# Designing a minibinder against SO_1163

The target was the UPF0250 protein SO_1163 from Gammaproteobacteria, or possibly one domain of it, and the binder was a 92-residue miniprotein.

Target sequence: MLNTKFDELMEFPCAFPFKVVGDAHETLTDRVVAVVQKHAPGDYSPTVKASSKGSYYSVTIRVTVTSKDHIETLYTELANIEGVRRVL

Starting binder sequence: PRKLNINDFFIFFIDLLFQILDEIFDEIGDNEELIDEVFNAAREAKYFAFFFLKRNGGGDDHDGDDIDRTIVRIVKAVKKYLISIIKKKKKR

Predicted structure:
């Protein structure tokens, strides 16, 4: 199975870092946290960096994930946030 | 915690990659195409690092210092590649 070795190599739960890059908006970080809270309730201290011209924000958040499917759900839902360009 | 597991090595790589992305984020400015190219390349580097750890992290060879050194070397190569993408866009 293509994904069997992936599951066997990673141990869960684990604190997995996500980086969300999107259009600069004062609410972007709050919207990222809201999505994370929906799928992984907890206390979060995300960090934010702006590009040199201020057009883009990069939000980094570490989330305790419980499975490969949990990671994939977070990638999908974070990418659905309006103004988000990339999720890593 | 004397022994690192695969999660620790993969997270170590991701943390280093994210540091690089933060370092070069200023160079992107307002260039949407650079976001796409740089972050797609970073995503591919993440997959490469995962496959490297899958191949080397099966528990047969447990020399964590060699794996750490290799991760750092991969990260440095990724950084050079990401910078080359930025330079290529600036030298039209």

The site spanned the target's β-strands, bordered by loops and a helical patch around F6 and L9. The strands presented nonpolar residues (F16, P17, V21, L88) among basic ones (K19, K49, R62, R85, R86). The binder lay against them mainly through two helices.

All structures and binding effects here were model predictions, and experiments might show otherwise. In each trial, a script made substitutions in the baseline, the best design up to that point.

## Trial 1: N7D/F25Y/D26Q

N7D/F25Y/D26Q, when placed in the starting binder, shifted predicted binding very unfavorably. In helix 1, N7 had touched target M10 and E11, F25 had nestled between target V21, K49 and Y56, and D26 had formed a salt bridge with target K49. The variant could not be positioned reliably, so its contacts were unknown. A new negative charge near target E11 or a crowded tyrosine hydroxyl might have contributed, but no substitution could be singled out.

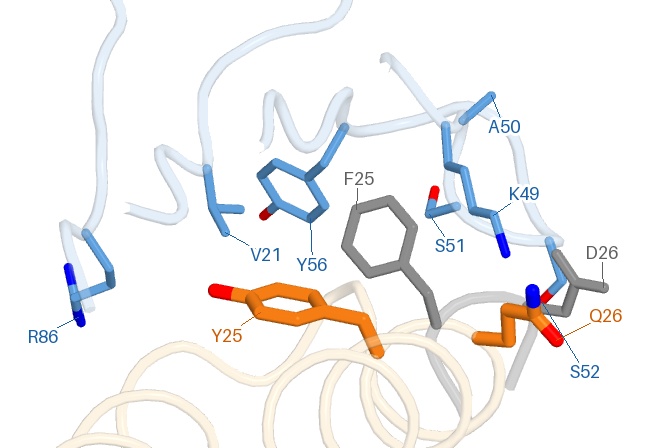
F25Y and D26Q near target V21, K49, S52 and Y56, with old side chains gray, new ones orange and target residues blue. In every panel, a dashed line is a polar contact in that particular model; the discussion ignores those that don't recur across predictions.

## Trial 2: L21F

The L21F variant was predicted to bind more weakly than the baseline. In helix 1, leucine had rested on target K19, and phenylalanine also reached target V21 and L88. Elsewhere, binder N5 lost its hydrogen bond to target E11, and binder D30 its salt bridge to target K53. The larger ring may have nudged the binder out of place, gaining local contact at the expense of the overall fit.

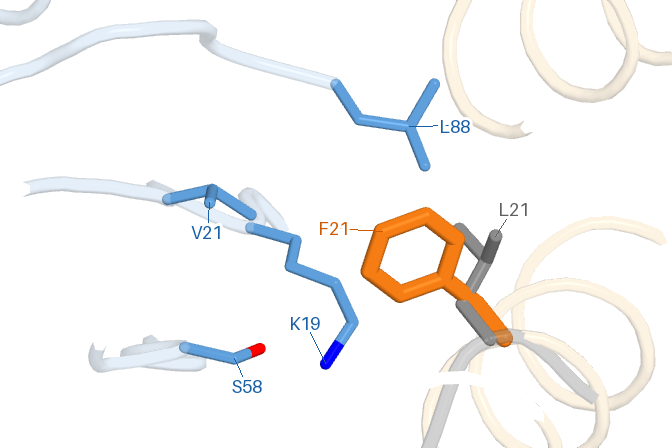
L21F beside target K19, V21 and L88.

## Trial 3: F25M

F25M was expected to make binding neither stronger nor weaker. Methionine gave up the ring's contact with target V21 but still lay against target K49 to S51 and Y56 to S58, and its backbone hydrogen-bonded to target S52. A flexible nonpolar chain apparently covered this surface adequately. The baseline kept F25.

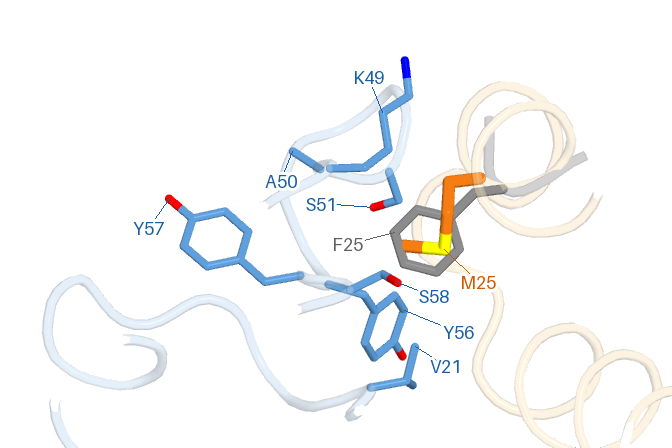
F25M among target V21, K49, S51 and Y56.

## Trial 4: N7T/F10Y/I35L

Introducing N7T/F10Y/I35L increased predicted affinity, and the variant became the baseline. In helix 1, T7 preserved the hydrogen bond to the backbone of target E11 and the contact with target M10, while trading its packing on E11 for target C14. Y10 added target F6 to the old contacts with target M10 and F16. In helix 2, L35 retained target V21 and Y56 and reached target R85. Closer packing may explain the gain, but the credit belonged to the set as a whole.

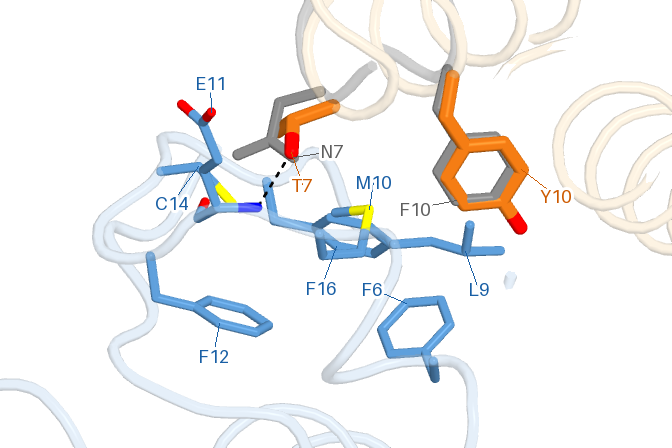
N7T and F10Y near target F6, M10, E11, C14 and F16.

## Trial 5: I14K

After I14K, the modelled binder held the target about as tightly as the baseline did. Like isoleucine, this helix 1 lysine lay against target F16 and P17, and it added hydrogen bonds to target Y75 and the P17 backbone. The cost of partly burying a charge may have offset those bonds. I14 was retained.

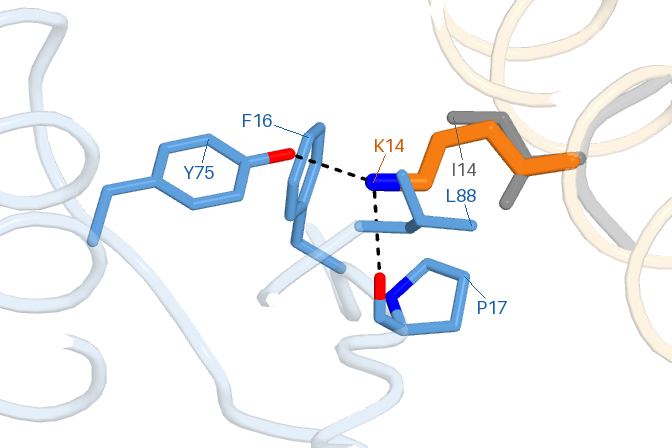
I14K beside target F16, P17 and Y75.

## Trial 6: T7S/E32P/R43Y

The T7S/E32P/R43Y form performed on a par with the baseline in predicted binding. S7 kept the hydrogen bond to the target E11 backbone but lost target C14. In helix 2, P32 gave up the salt bridge to target R85. Whereas R43 had only grazed target L88, Y43 packed against it and target M1, also hydrogen-bonding to the M1 backbone. Gains and losses may have cancelled, and the set was not adopted.

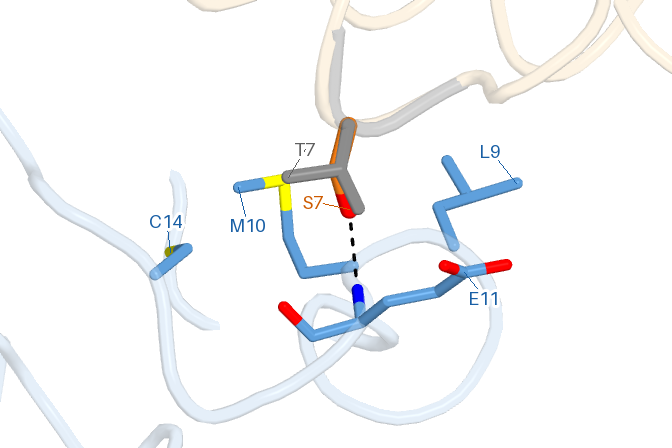
T7S near target M10, E11 and C14.

## Trial 7: D22N

Placing D22N in the baseline left predicted binding where it was. In helix 1, the salt bridge to target K19 became a hydrogen bond, and contact with target K49 persisted. A neutral polar partner seemed sufficient for K19. The baseline kept D22.

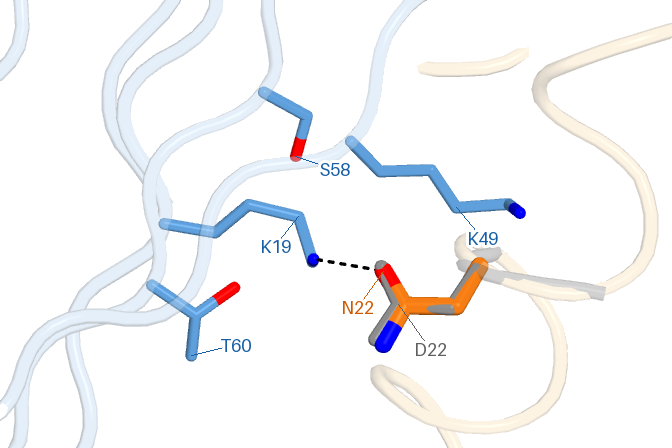
D22N near target K19 and K49.

## Trial 8: K54M

All told, the K54M variant was computed to bind more strongly, and it became the baseline. This helix 2 lysine had touched target L9, whereas methionine touched both L9 and target K5. Binder F50 also gained contact with target N3, and binder N40 regained a hydrogen bond to target R86. Methionine probably suited the patch because it offered leucine a nonpolar partner and removed a positive charge near a target lysine.

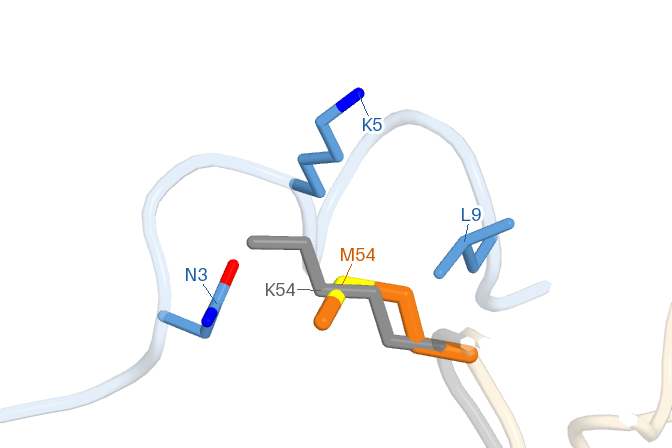
K54M beside target N3, K5 and L9.

## Trial 9: I6M

There was reason to expect that I6M would neither strengthen nor weaken binding. Both side chains rested on target L9 from the start of helix 1, although binder F50 lost contact with target M10 in the variant. The longer chain found no new partner, and I6 stayed.

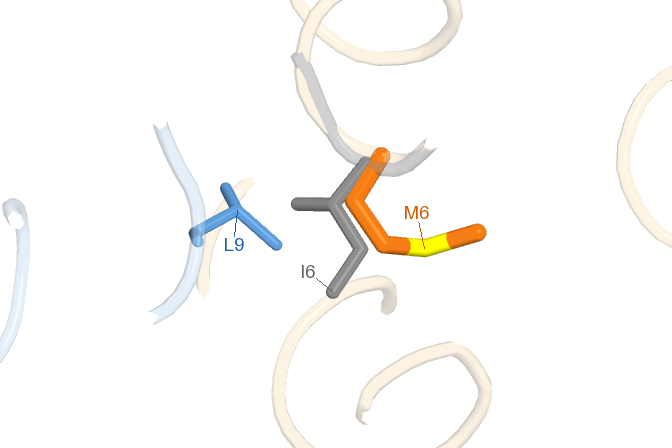
I6M against target L9.

## Trial 10: L21F/F39V/G57K

Introducing L21F/F39V/G57K decreased predicted affinity, and the baseline stood. F21 again extended from target K19 to V21 and L88. In helix 2, the smaller V39 kept target R86 and L88 but lost K19 and V21. In a loop, K57 reached target L9, where glycine had made no lasting contact. L21F had already lowered predicted affinity alone and was a plausible contributor, while the roles of the other two remained unresolved.

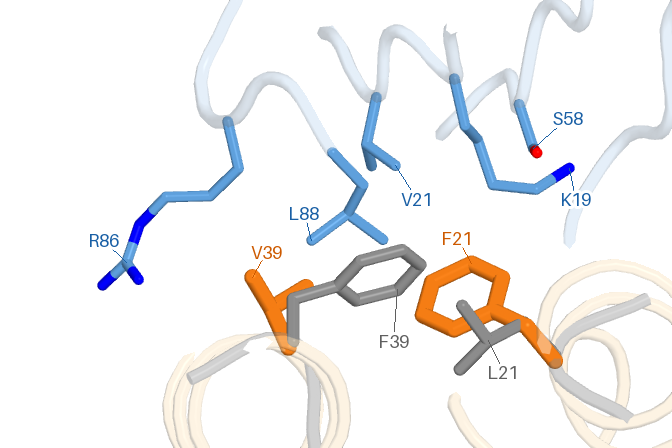
F39V and L21F near target K19, V21, R86 and L88.

## Trial 11: A42L

After A42L, the binder was predicted to hold the target more loosely than the baseline did. This helix 2 alanine had only brushed target L88, and leucine packed against it. Farther away, binder D26 lost its salt bridge to target K49 and a backbone hydrogen bond to target S52. As with L21F, extra bulk near target L88 may have disturbed how the helices were seated.

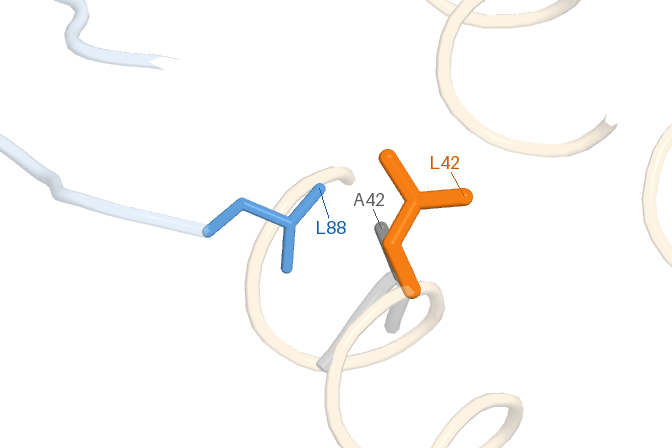
A42L against target L88.

## Trial 12: I11M/D30S/M54I

The I11M/D30S/M54I form performed worse than the baseline in predicted binding and was set aside. In helix 1, M11 kept target P17 and exchanged target C14 for F16. In the loop after that helix, S30 still touched target K53 but lacked the salt bridge. I54 added target N3 to K5 and L9. Meanwhile, binder I14 lost target F16, and binder F50 lost target L9. Disrupted nonpolar packing was a possible cause, though it could not be traced to one substitution.

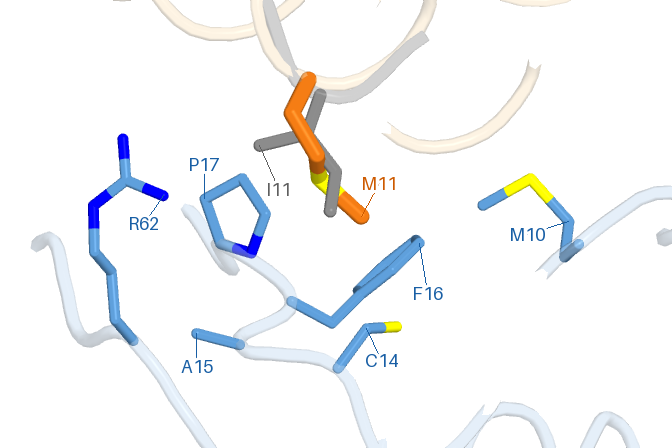
I11M near target C14, F16 and P17.

## Trial 13: D36N

D36N, when placed in the baseline, did not shift predicted binding. In helix 2, asparagine replaced the salt bridge to target R86 with a hydrogen bond and packed against that arginine. As at binder position 22, an amide appeared able to stand in for a carboxylate. D36 was retained.

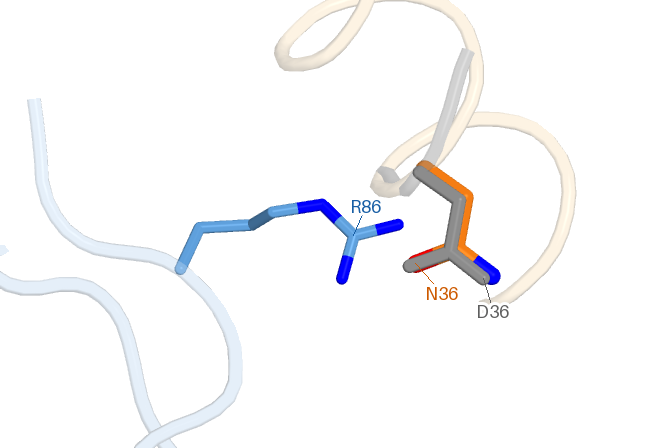
D36N beside target R86.

## Trial 14: F18D/F25H/M54I

The F18D/F25H/M54I variant was predicted to bind far more weakly and was discarded. Binder F18 had sat mid-interface on target P17, F18, K19, T60 and L88. Binder F25 had covered the strands around target Y56, and binder M54 had touched target K5 and L9. No dependable model of the new complex emerged. Replacing two nonpolar rings with a charged and a polar side chain probably undermined the central packing, but the individual effects were not separated.

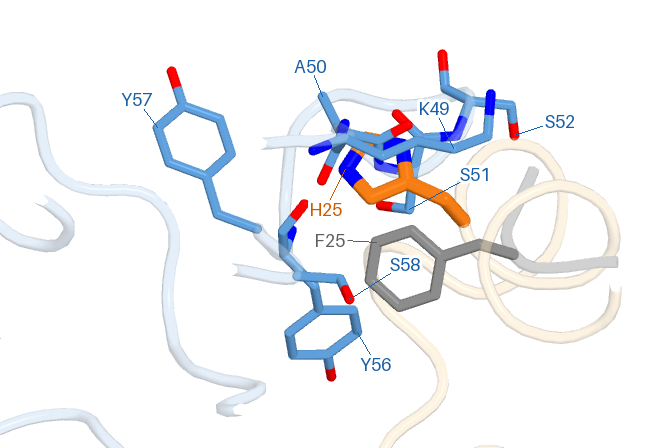
F25H near target K49, S51 and Y56, with the variant laid onto the earlier design's pose.

## Trial 15: D26S

D26S was expected to leave binding strength much the same. At the end of helix 1, serine lost the salt bridge to target K49 but preserved the packing and backbone hydrogen bonds with target S52. The charge therefore seemed dispensable, perhaps because the backbone did much of the work. The baseline kept D26.

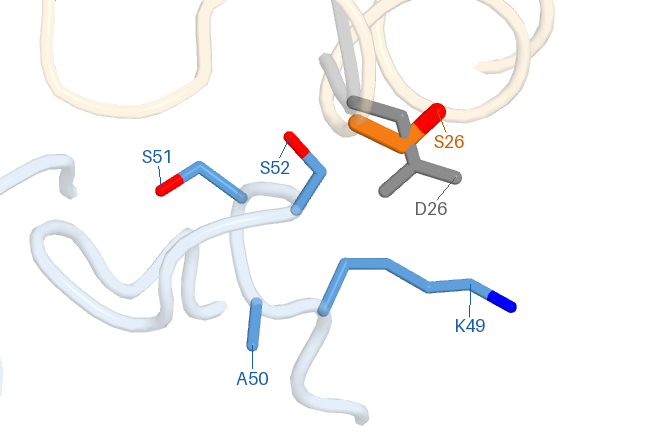
D26S near target K49 and S52.

## Trial 16: F39M

Introducing F39M left predicted affinity essentially unchanged. Methionine maintained the ring's contacts with target V21 and R86 but not those with target K19 and L88. A sizeable nonpolar side chain apparently sufficed at this helix 2 position, and F39 stayed.

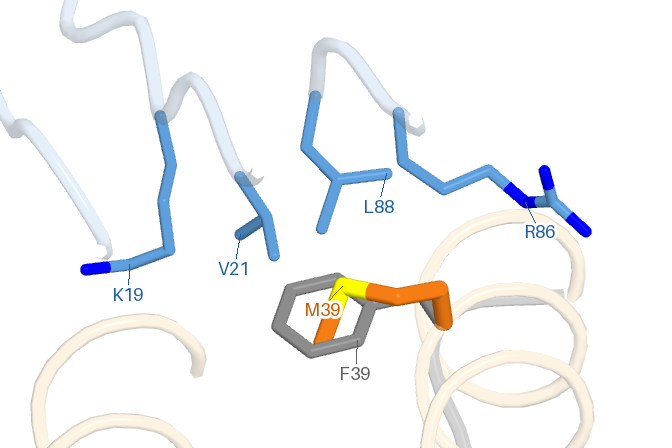
F39M among target K19, V21, R86 and L88.

## Trial 17: I11L

After I11L, the modelled grip on the target roughly matched that of the baseline. Leucine touched target F16 in place of C14 and P17, while binder I14 lost its own contact with F16. Nonpolar contact seemed to have been redistributed without net benefit, so I11 remained.

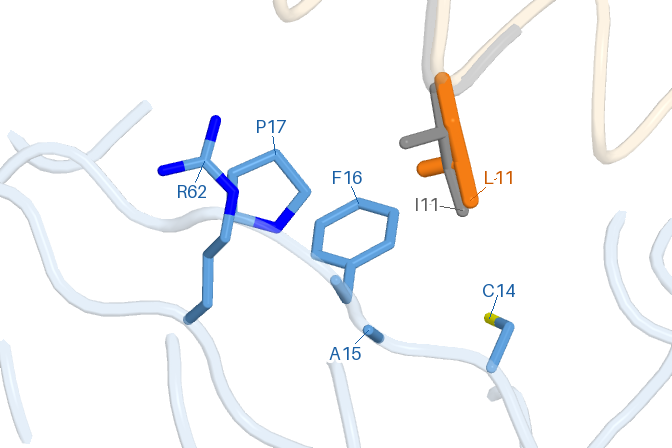
I11L near target C14, F16 and P17.

## Trial 18: D30N

Against the target, the D30N form was computed to perform on a par with the baseline. This loop residue still touched target K53 but lost its salt bridge, and binder D26 lost its own to target K49. Such peripheral ion pairs may contribute little because water competes for them. D30 was kept.

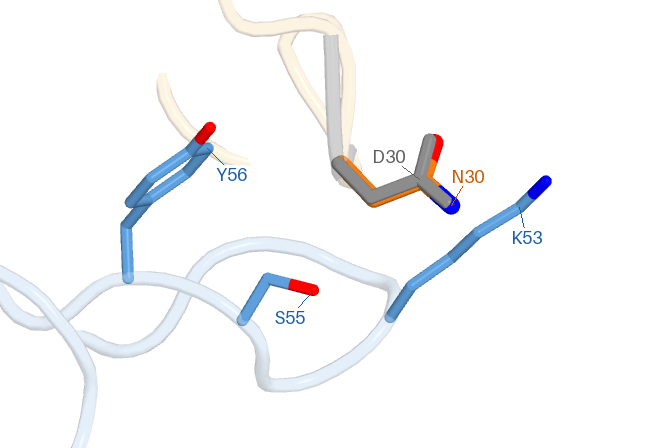
D30N near target K53, S55 and Y56.

## Trial 19: I14L

Placing I14L in the baseline left predicted binding about where it was. Leucine lay against target F16 and P17 as isoleucine had, although binder F39 lost contact with target K19. The position seemed insensitive to side-chain branching, and I14 was retained.

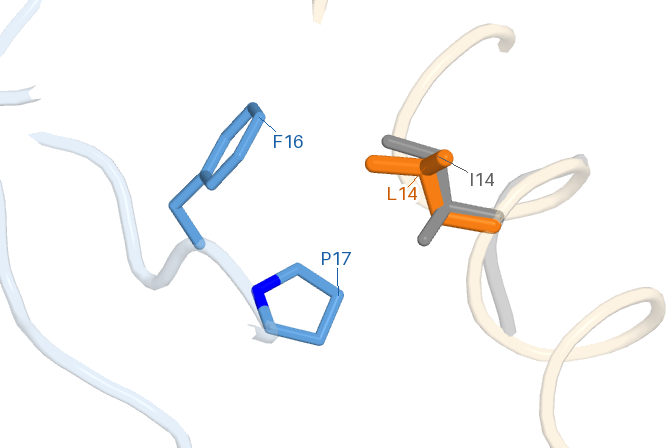
I14L beside target F16 and P17.

## The resulting design

The best design came from trial 8 and carried N7T/F10Y/I35L/K54M. It was predicted to bind far better than the starting binder, with a confidently modelled interface.

Final binder sequence: PRKLNITDFYIFFIDLLFQILDEIFDEIGDNEELLDEVFNAAREAKYFAFFFLMRNGGGDDHDGDDIDRTIVRIVKAVKKYLISIIKKKKKR

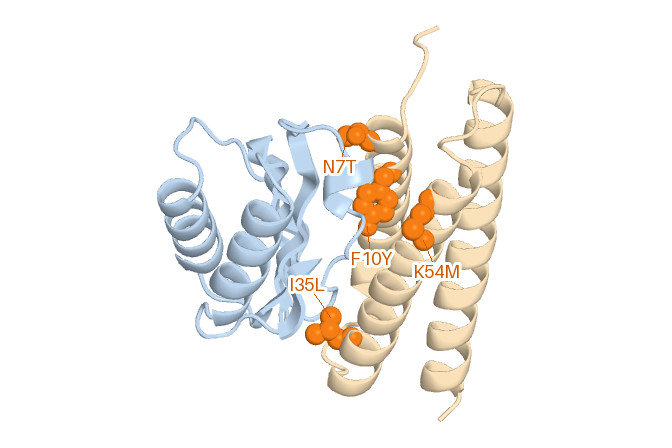
The whole final complex, with the target pale blue, the binder pale orange and the side chains that differ from the start as orange spheres.

## What the predictions favored

The predictions favored broad nonpolar coverage of the target's strands, carried by binder F18, F25, L35 and F39, with I11 and I14 over target P17. Methionine could replace the ring at binder position 25 or 39. Position 11 also accepted leucine, and position 14 leucine or lysine. Near the target's F6 and L9 patch, methionine was preferred to lysine at binder position 54. T7, Y10 and L35 were favored as a group.

Around this core, binder positions 22, 26, 30 and 36 faced basic target residues. Each accepted a neutral polar side chain in place of aspartate, though only single replacements were tested in isolation.

The predictions argued against added bulk at binder positions 21 and 42, where leucine and alanine were preferred even though larger residues made more local contact. They also cautioned against combinations that put more polar side chains at binder positions 18 or 25, with the reservation that those substitutions were never tested alone.